# Nanobody substitutions at a proline loop of an NTF2 family protein

A proline, flanked by leucine and tryptophan, sits in a surface loop of the target, a nuclear transport factor 2 (NTF2) family protein from Actinomycetes. A 115-residue nanobody is modelled against this loop and the neighbouring helices. All structures and binding outcomes here are computed predictions, with no experiment behind them.

Target sequence: MTSDVPQPDPSGSTDLDLVRRIYAMLGSAGAAAAGAATAHPDISVYQSEQLPWGGRYTGREGFQRFAQALGSALDSRVEIEELYQAGDRVVQSGRARGVVRATGKPFEAREVHVWRIRDGLVISLDMYVETEPILEALRTG

Starting nanobody: QLQLVESGGGLVQAGGSMRLSCAASRNDGILWPGWHRQAPGKQRELVAKIYDSIKIYADSVKGRFTISRDNTKNTVYLQMNSLKVEDTAVYYCAAYLGRSTPSYWGQGTQVTVSS

In silico complex, binder last:
Amino acid sequence: MTSDVPQPDPSGSTDLDLVRRIYAMLGSAGAAAAGAATAHPDISVYQSEQLPWGGRYTGREGFQRFAQALGSALDSRVEIEELYQAGDRVVQSGRARGVVRATGKPFEAREVHVWRIRDGLVISLDMYVETEPILEALRTG
Amino acid sequence: QLQLVESGGGLVQAGGSMRLSCAASRNDGILWPGWHRQAPGKQRELVAKIYDSIKIYADSVKGRFTISRDNTKNTVYLQMNSLKVEDTAVYYCAAYLGRSTPSYWGQGTQVTVSS
Repeated sequence: MTSDVPQPDPSGSTDLDLVRRIYAMLGSAGAAAAGAATAHPDISVYQSEQLPWGGRYTGREGFQRFAQALGSALDSRVEIEELYQAGDRVVQSGRARGVVRATGKPFEAREVHVWRIRDGLVISLDMYVETEPILEALRTG
Repeated sequence: QLQLVESGGGLVQAGGSMRLSCAASRNDGILWPGWHRQAPGKQRELVAKIYDSIKIYADSVKGRFTISRDNTKNTVYLQMNSLKVEDTAVYYCAAYLGRSTPSYWGQGTQVTVSS
């Protein structure tokens, strides 16, 4: 820091910590409850409509439906390669790795998640993923 | 050659119920079947789609329509309850093979809801 003038605390460091905690909880029994507690009432979540669970989901109920559909479809984890504040966004990049529950087929896909946090609550999550590896694993036969 | 054949459409009074069926000539390669509809003068829109236990509905039909699938018969169903005049449309069975839009379509079945 090069300034003697007090600066407002950047919300990014707090937002980054929140997102880091969310990812740390994603494999746990409390992940759904933690997601609900962190969701802004006006939350928006997006993932590609190429995927059966994909689309834009709004509100806490929409977020819960998305999370349940995704968890019903995939047994997977996010392998974080980068996690950083970029302006008023938190950006995660890395890989999604797992298995499609219906087919038992494994997949690995590169992905980027873009988070927005307002007053300690998630107001948007846009999830961009390489869809072809997942679609191949979804196919029967 | 994958073929999709709809049945079950027709005329029904508002508040009534109707079940649409879609038989597929084969099941291999279909990631998820779905139903779309097109009202006169409007763009075709998604109504419902299904993959395993995952069911996705358009907001306008949630709570009234139910999609289901019988893999032993290669058939998908759309149960439509509490029908409204605005549900009047040609309903199309569709099969998604991994694109954001369906790769195969049925020829459609007319559903007309009278007041």

Numbering runs sequentially along each chain, without an antibody scheme. Every substitution is in the binder, and each design is built on and compared with the best design so far.

## Design 1: D52W/R99S

Asp52 in CDR2 rests against target Ala102, and Arg99 in CDR3 grazes target Gln50. D52W/R99S is predicted to destabilize the complex and is dropped. No reliable pose emerges. Tryptophan may be too bulky beside Ala102, but its effect cannot be separated from that of Ser99.

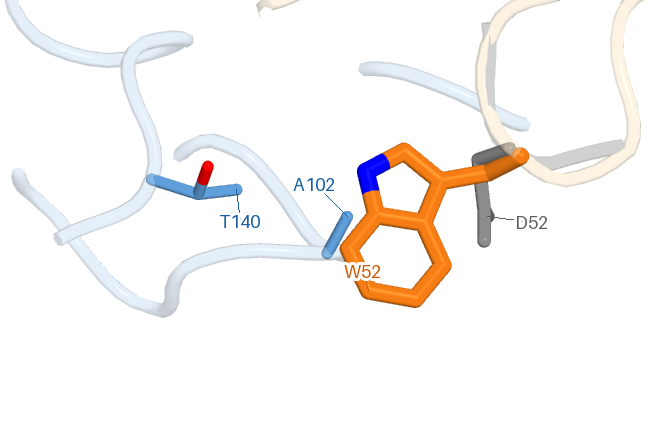
D52W near target Ala102 and Thr140, with the old side chain gray, the new one orange and target residues blue. Dashes in these pictures mark polar contacts in a single prediction; some don't hold up in repeat predictions, and the text doesn't count them.

## Design 2: W32Y/G98D

Trp32 in CDR1 covers target Gln50, Leu51, Pro52 and Leu135, while the binder's Gly98 backbone hydrogen-bonds to Gln50. The computed binding call is a loss, and the start stands. The placement is uncertain, but a smaller ring could cover less of this largely nonpolar patch, and aspartate could repel nearby target glutamates.

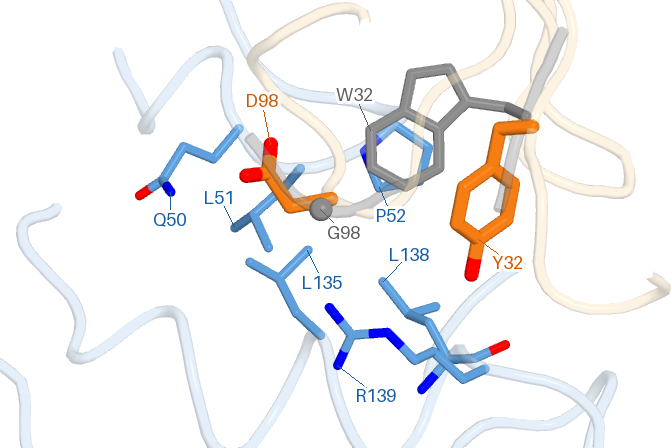
W32Y/G98D laid onto the earlier pose, near target Gln50, Leu51, Pro52 and Leu135.

## Design 3: L31D/Y51L

Leu31 in CDR1 touches target Arg139. Tyr51 in CDR2 lies against target Pro52, Ala102 and Leu138, hydrogen-bonding to the Leu138 backbone. Relative to the start, the predicted outcome is a loss, so neither is kept. There is no dependable pose, though leucine clearly cannot supply tyrosine's side-chain hydrogen bond.

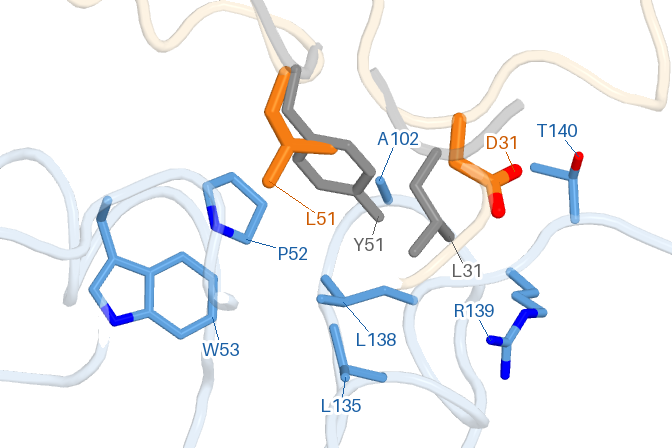
L31D/Y51L overlaid on the earlier pose, with target Pro52, Ala102, Leu138 and Arg139.

## Design 4: Y51V/I54N

Tyr51, spanning target Pro52 and Leu138, changes along with CDR2's Ile54, which meets Ala69 and Ala73 on a target helix. Bearing Y51V/I54N, the binder is expected to bind less strongly, and the pair is discarded. The model finds no settled placement. Both substitutions remove nonpolar surface, a plausible cost.

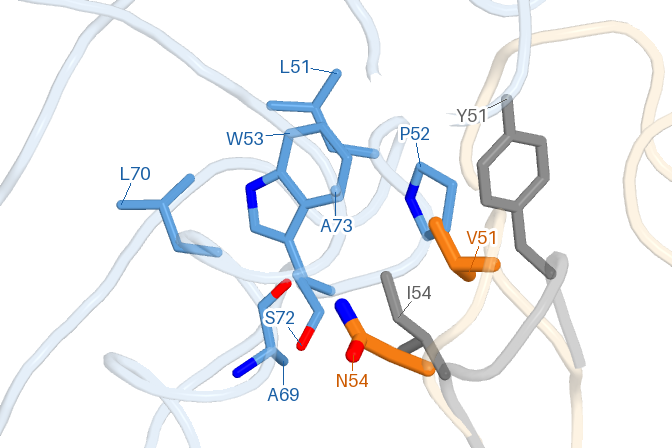
Y51V/I54N laid onto the earlier pose, beside target Pro52, Ala69 and Ala73.

## Design 5: L31I/K49R/Y51P/R99Q

Leu31 meets target Arg139, and Tyr51 bonds to target Leu138. Lys49 in CDR2 brushes target Glu49, Leu51 and Pro52, as Arg99 does target Gln50. The modelled outcome for target engagement is a loss, leaving the start in place. No trustworthy pose results. Proline removes the aromatic ring and may distort CDR2, although any of the four substitutions could contribute.

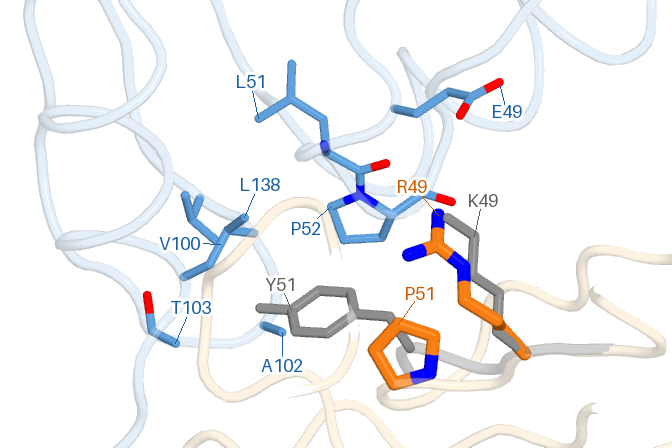
Y51P and K49R superposed on the earlier pose, with target Glu49, Pro52, Ala102 and Leu138.

## Design 6: D52V/I54L

Asp52 sits against target Ala102, and Ile54 against target Ala69 and Ala73. D52V/I54L is predicted to stabilize the complex and becomes the best design so far.

Val52 keeps the Ala102 contact, while Leu54 meets target Trp53 and Ala69. Valine probably suits an alanine methyl group better than a carboxylate, which is costly to shield from water. Leucine's reach to Trp53 may also help.

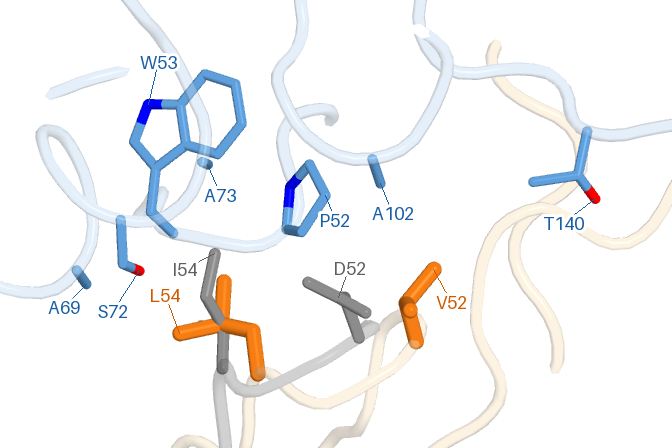
D52V/I54L among target Trp53, Ala69, Ala73 and Ala102.

## Design 7: L54S/R99H

Leu54 leans on target Trp53 and Ala69, and the Arg99 backbone now hydrogen-bonds to target Gln50. The computed call is a large loss, and both are dropped. With no credible pose, one possible reason is that small, polar serine leaves the Trp53 and Ala69 surface uncovered.

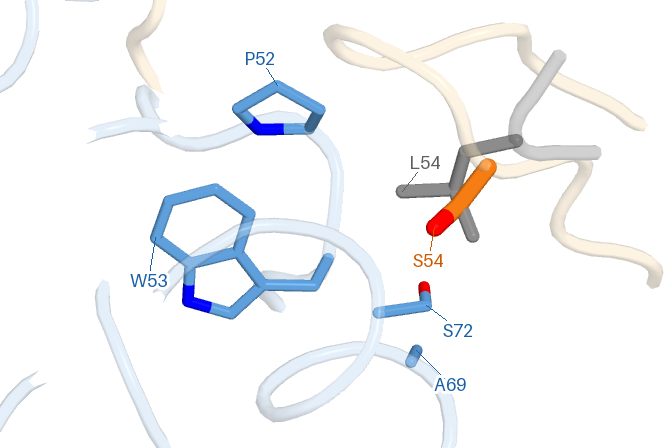
L54S laid onto the earlier pose, near target Trp53 and Ala69.

## Design 8: W32L/I56R/G98N/T101I

Trp32 covers target Leu51, Pro52 and Leu135, and Thr101 in CDR3 meets target Glu49 and Gln50. Ile56 in CDR2 skims target Pro52, Tyr57 and Ala69, while Gly98 skims target Gln50 and Leu135. Against design 6, the predicted outcome is a large loss, so none carries forward. The pose is unresolved. Losing the indole is a suspect, as is placing arginine beside a mostly nonpolar surface.

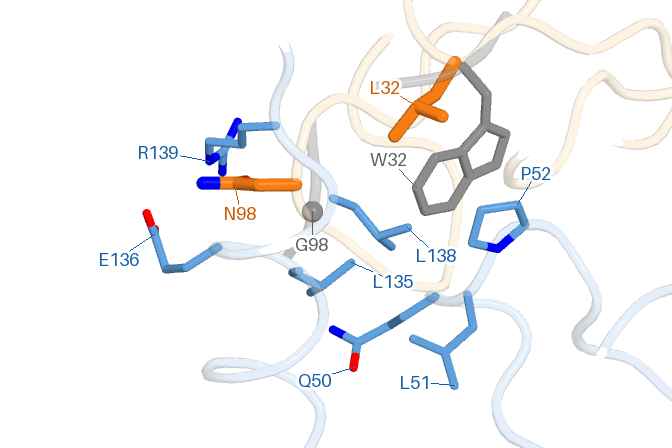
G98N and W32L overlaid on the earlier pose, with target Gln50, Leu51, Pro52 and Leu135.

## Design 9: L31I/G98Y/T101K/S103I

Leu31 and CDR3's Ser103 have no persistent contact at this stage. Gly98 lightly touches target Gln50 and Leu135, and Thr101 meets target Glu49 and Gln50. Bearing these substitutions, the binder is predicted to bind more strongly, and all four are kept.

Tyr98 lies along target Glu132, Leu135, Glu136 and Arg139, hydrogen-bonding to Glu136. Ile31 meets target Leu135, Leu138 and Arg139, while Lys101 and Ile103 find no steady partner. Binder Tyr96 replaces Trp32 on Leu135, and Trp32 bonds to the target Gln50 backbone. Fuller coverage of the Leu135 helix likely helps, though no substitution is isolated.

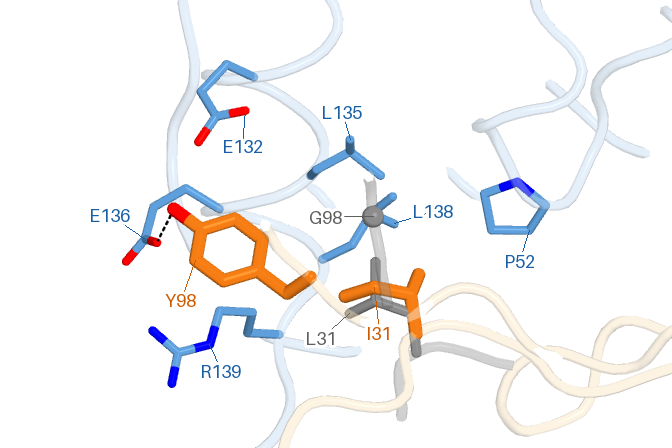
G98Y and L31I beside target Glu132, Leu135, Glu136, Leu138 and Arg139.

## Design 10: V52T/Y98L/R99G/I103P

Val52 touches target Ala102, Tyr98 bonds to target Glu136, and Arg99 now forms a salt bridge with target Glu132. Ile103 has no lasting contact. The modelled outcome for engagement is a loss, and design 9 stands.

Thr52 retains Ala102, and Leu98 retains target Leu135, Glu136 and Arg139 without the hydrogen bond. Gly99 and Pro103 make no steady contact. Binder Leu54 and Tyr96 also leave target Trp53 and Leu135, respectively. Losing both polar links to the acidic helix may account for the decline.

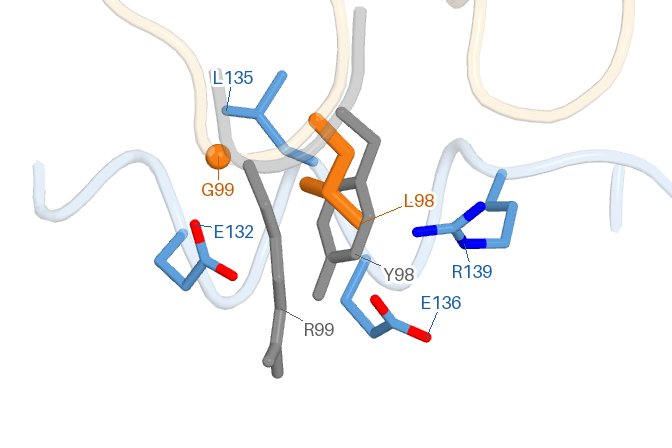
Y98L and R99G near target Glu132, Leu135, Glu136 and Arg139.

## Design 11: K49L/I56M

Lys49 now hydrogen-bonds to the backbone of target Leu51, Pro52 and Gly54, while Ile56 only brushes target Pro52, Tyr57 and Ala69. K49L/I56M is predicted to destabilize the complex greatly and is discarded. No reliable pose remains. Leucine cannot donate side-chain hydrogen bonds to the loop's carbonyls, which is the likelier cause, though methionine may contribute.

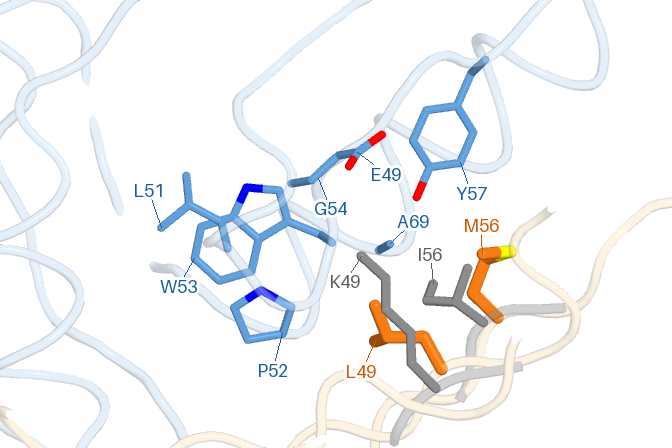
K49L/I56M laid onto the earlier pose, with target Leu51, Pro52, Gly54 and Tyr57.

## Design 12: P33T/P102R

Neither Pro33 in CDR1 nor Pro102 in CDR3 touches the target consistently. The computed binding call is a gain, and both substitutions carry forward.

Thr33 and Arg102 also lack steady contacts, so direct interactions do not explain the result. Elsewhere, binder Lys49, Lys101 and Ile103 settle against target Pro52, Glu132 and Glu49, respectively. Arg99 loses its salt bridge, and Leu54 leaves target Trp53. Removing the prolines may let the binder loops reposition.

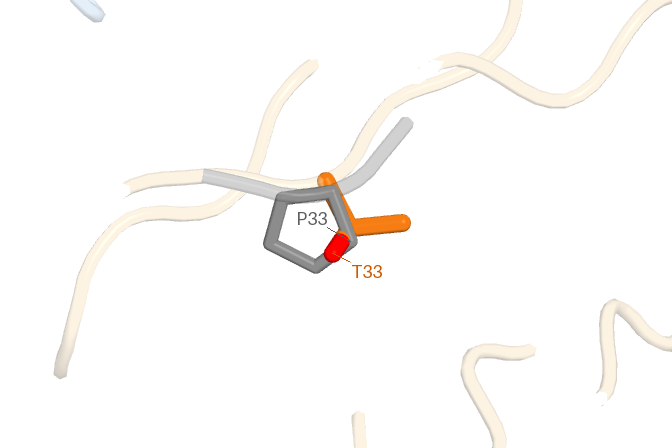
P33T, with no target residue close enough to draw.

## Design 13: Y51R/L54N/Y57T/K101R

Tyr51 contacts target Pro52, Ala102 and Leu138, and Leu54 grazes target Ala69, Ser72 and Ala73. The backbone of CDR2's Tyr57 bonds to target Arg65, and Lys101 forms a salt bridge with target Glu132. Compared with design 12, the predicted outcome is a large loss, and nothing is kept. No dependable pose locates the cause, but the result fits the earlier losses involving Tyr51.

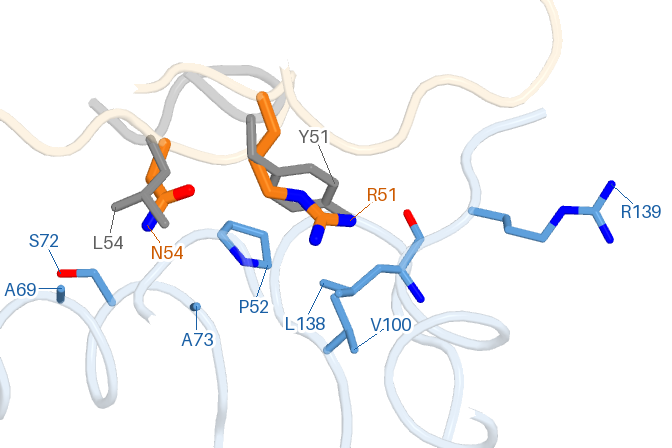
Y51R and L54N superposed on the earlier pose, near target Pro52, Ala69 and Leu138.

## Design 14: Y51F/Y96H

Tyr51 hydrogen-bonds to the target Leu138 backbone, and Tyr96 in CDR3 rests on target Gln50 and Leu135. Bearing Y51F/Y96H, the binder is expected to bind far less strongly, so both tyrosines stay.

Phe51 keeps target Pro52 and Leu138 but loses Ala102 and the hydrogen bond, while His96 keeps only Gln50. Other contacts shift, with binder Lys49 losing part of its hold on the loop and Ile31 trading target Arg139 for Pro52. The Tyr51 hydroxyl probably matters, although His96 may share responsibility.

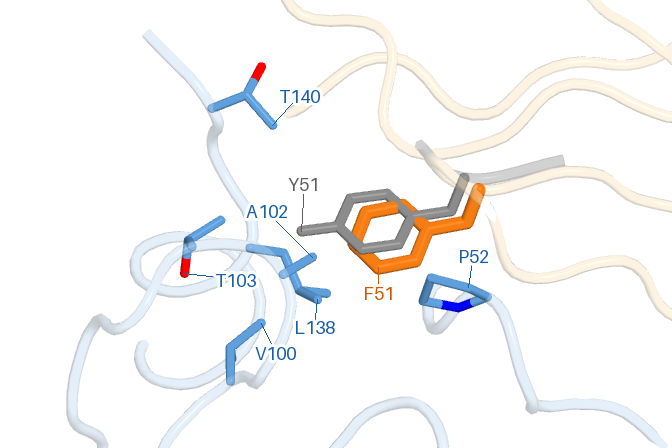
Y51F among target Pro52, Ala102 and Leu138.

## Design 15: V52N/Y96F/Y98L/I103P

Val52 touches target Ala102, Tyr96 meets target Gln50 and Leu135, Tyr98 bonds to target Glu136, and Ile103 touches target Glu49. Predicted engagement is essentially unchanged, and the substitutions are not adopted.

Asn52, Phe96 and Leu98 preserve their predecessors' packing, and Leu54 regains target Trp53. The Glu136 hydrogen bond goes, as does the packing from binder positions 101 and 103. This suggests that the hydroxyls at 96 and 98 are dispensable here, and that Y98L alone may not explain design 10.

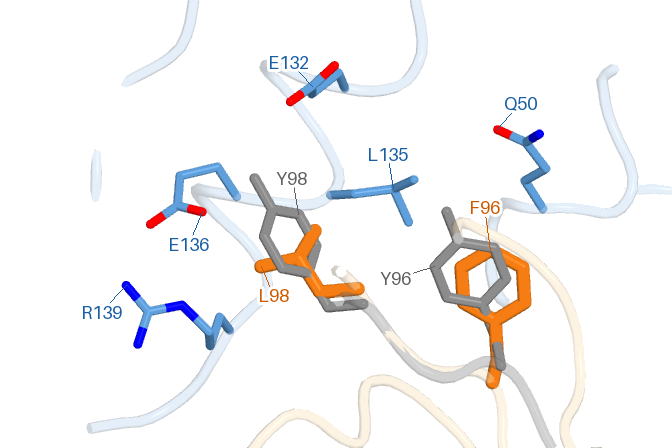
Y98L and Y96F beside target Gln50, Leu135, Glu136 and Arg139.

## The overall best design

Design 12 is the overall best and is predicted to bind far better than the start. It carries L31I/P33T/D52V/I54L/G98Y/T101K/P102R/S103I.

Final sequence: QLQLVESGGGLVQAGGSMRLSCAASRNDGIIWTGWHRQAPGKQRELVAKIYVSLKIYADSVKGRFTISRDNTKNTVYLQMNSLKVEDTAVYYCAAYLYRSKRIYWGQGTQVTVSS

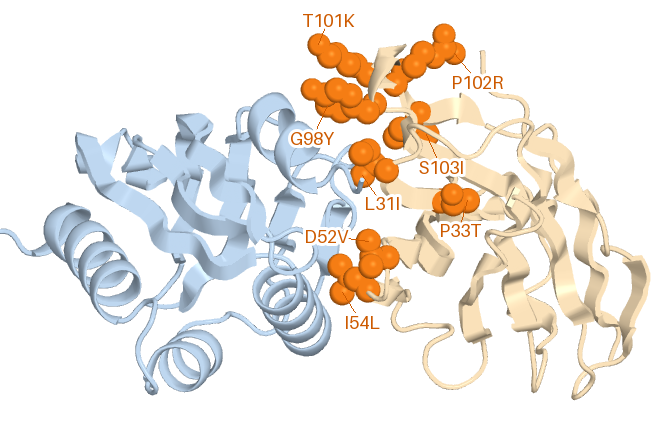
The whole final complex, with the target pale blue, the binder pale orange and side chains that differ from the start as orange spheres.

## What this target wants

The predictions favor surrounding target Pro52 with side chains that both pack and hydrogen-bond to the target backbone. Binder Trp32 bonds to Gln50, Lys49 to the loop between Glu49 and Gly54, and Tyr51 to Leu138.

Around target Leu135 to Arg139, they favor substantial nonpolar side chains: isoleucine at binder position 31, tyrosine or phenylalanine at 96, and tyrosine at 98, where leucine is tolerated in one setting. Aliphatic residues suit binder positions 52, 54 and 56, though 52 can also accept neutral asparagine. Complementary charges complete the modelled interface, pairing binder Lys101 with target Glu132 and framework Asp59 with target Arg65. Replacing the binder prolines at 33 and 102 together is also favored.

The predictions disfavor replacing binder Trp32, Lys49 or Tyr51, even conservatively, and placing small polar residues at 54. Each of these preferences is inferred from substitutions made in combination.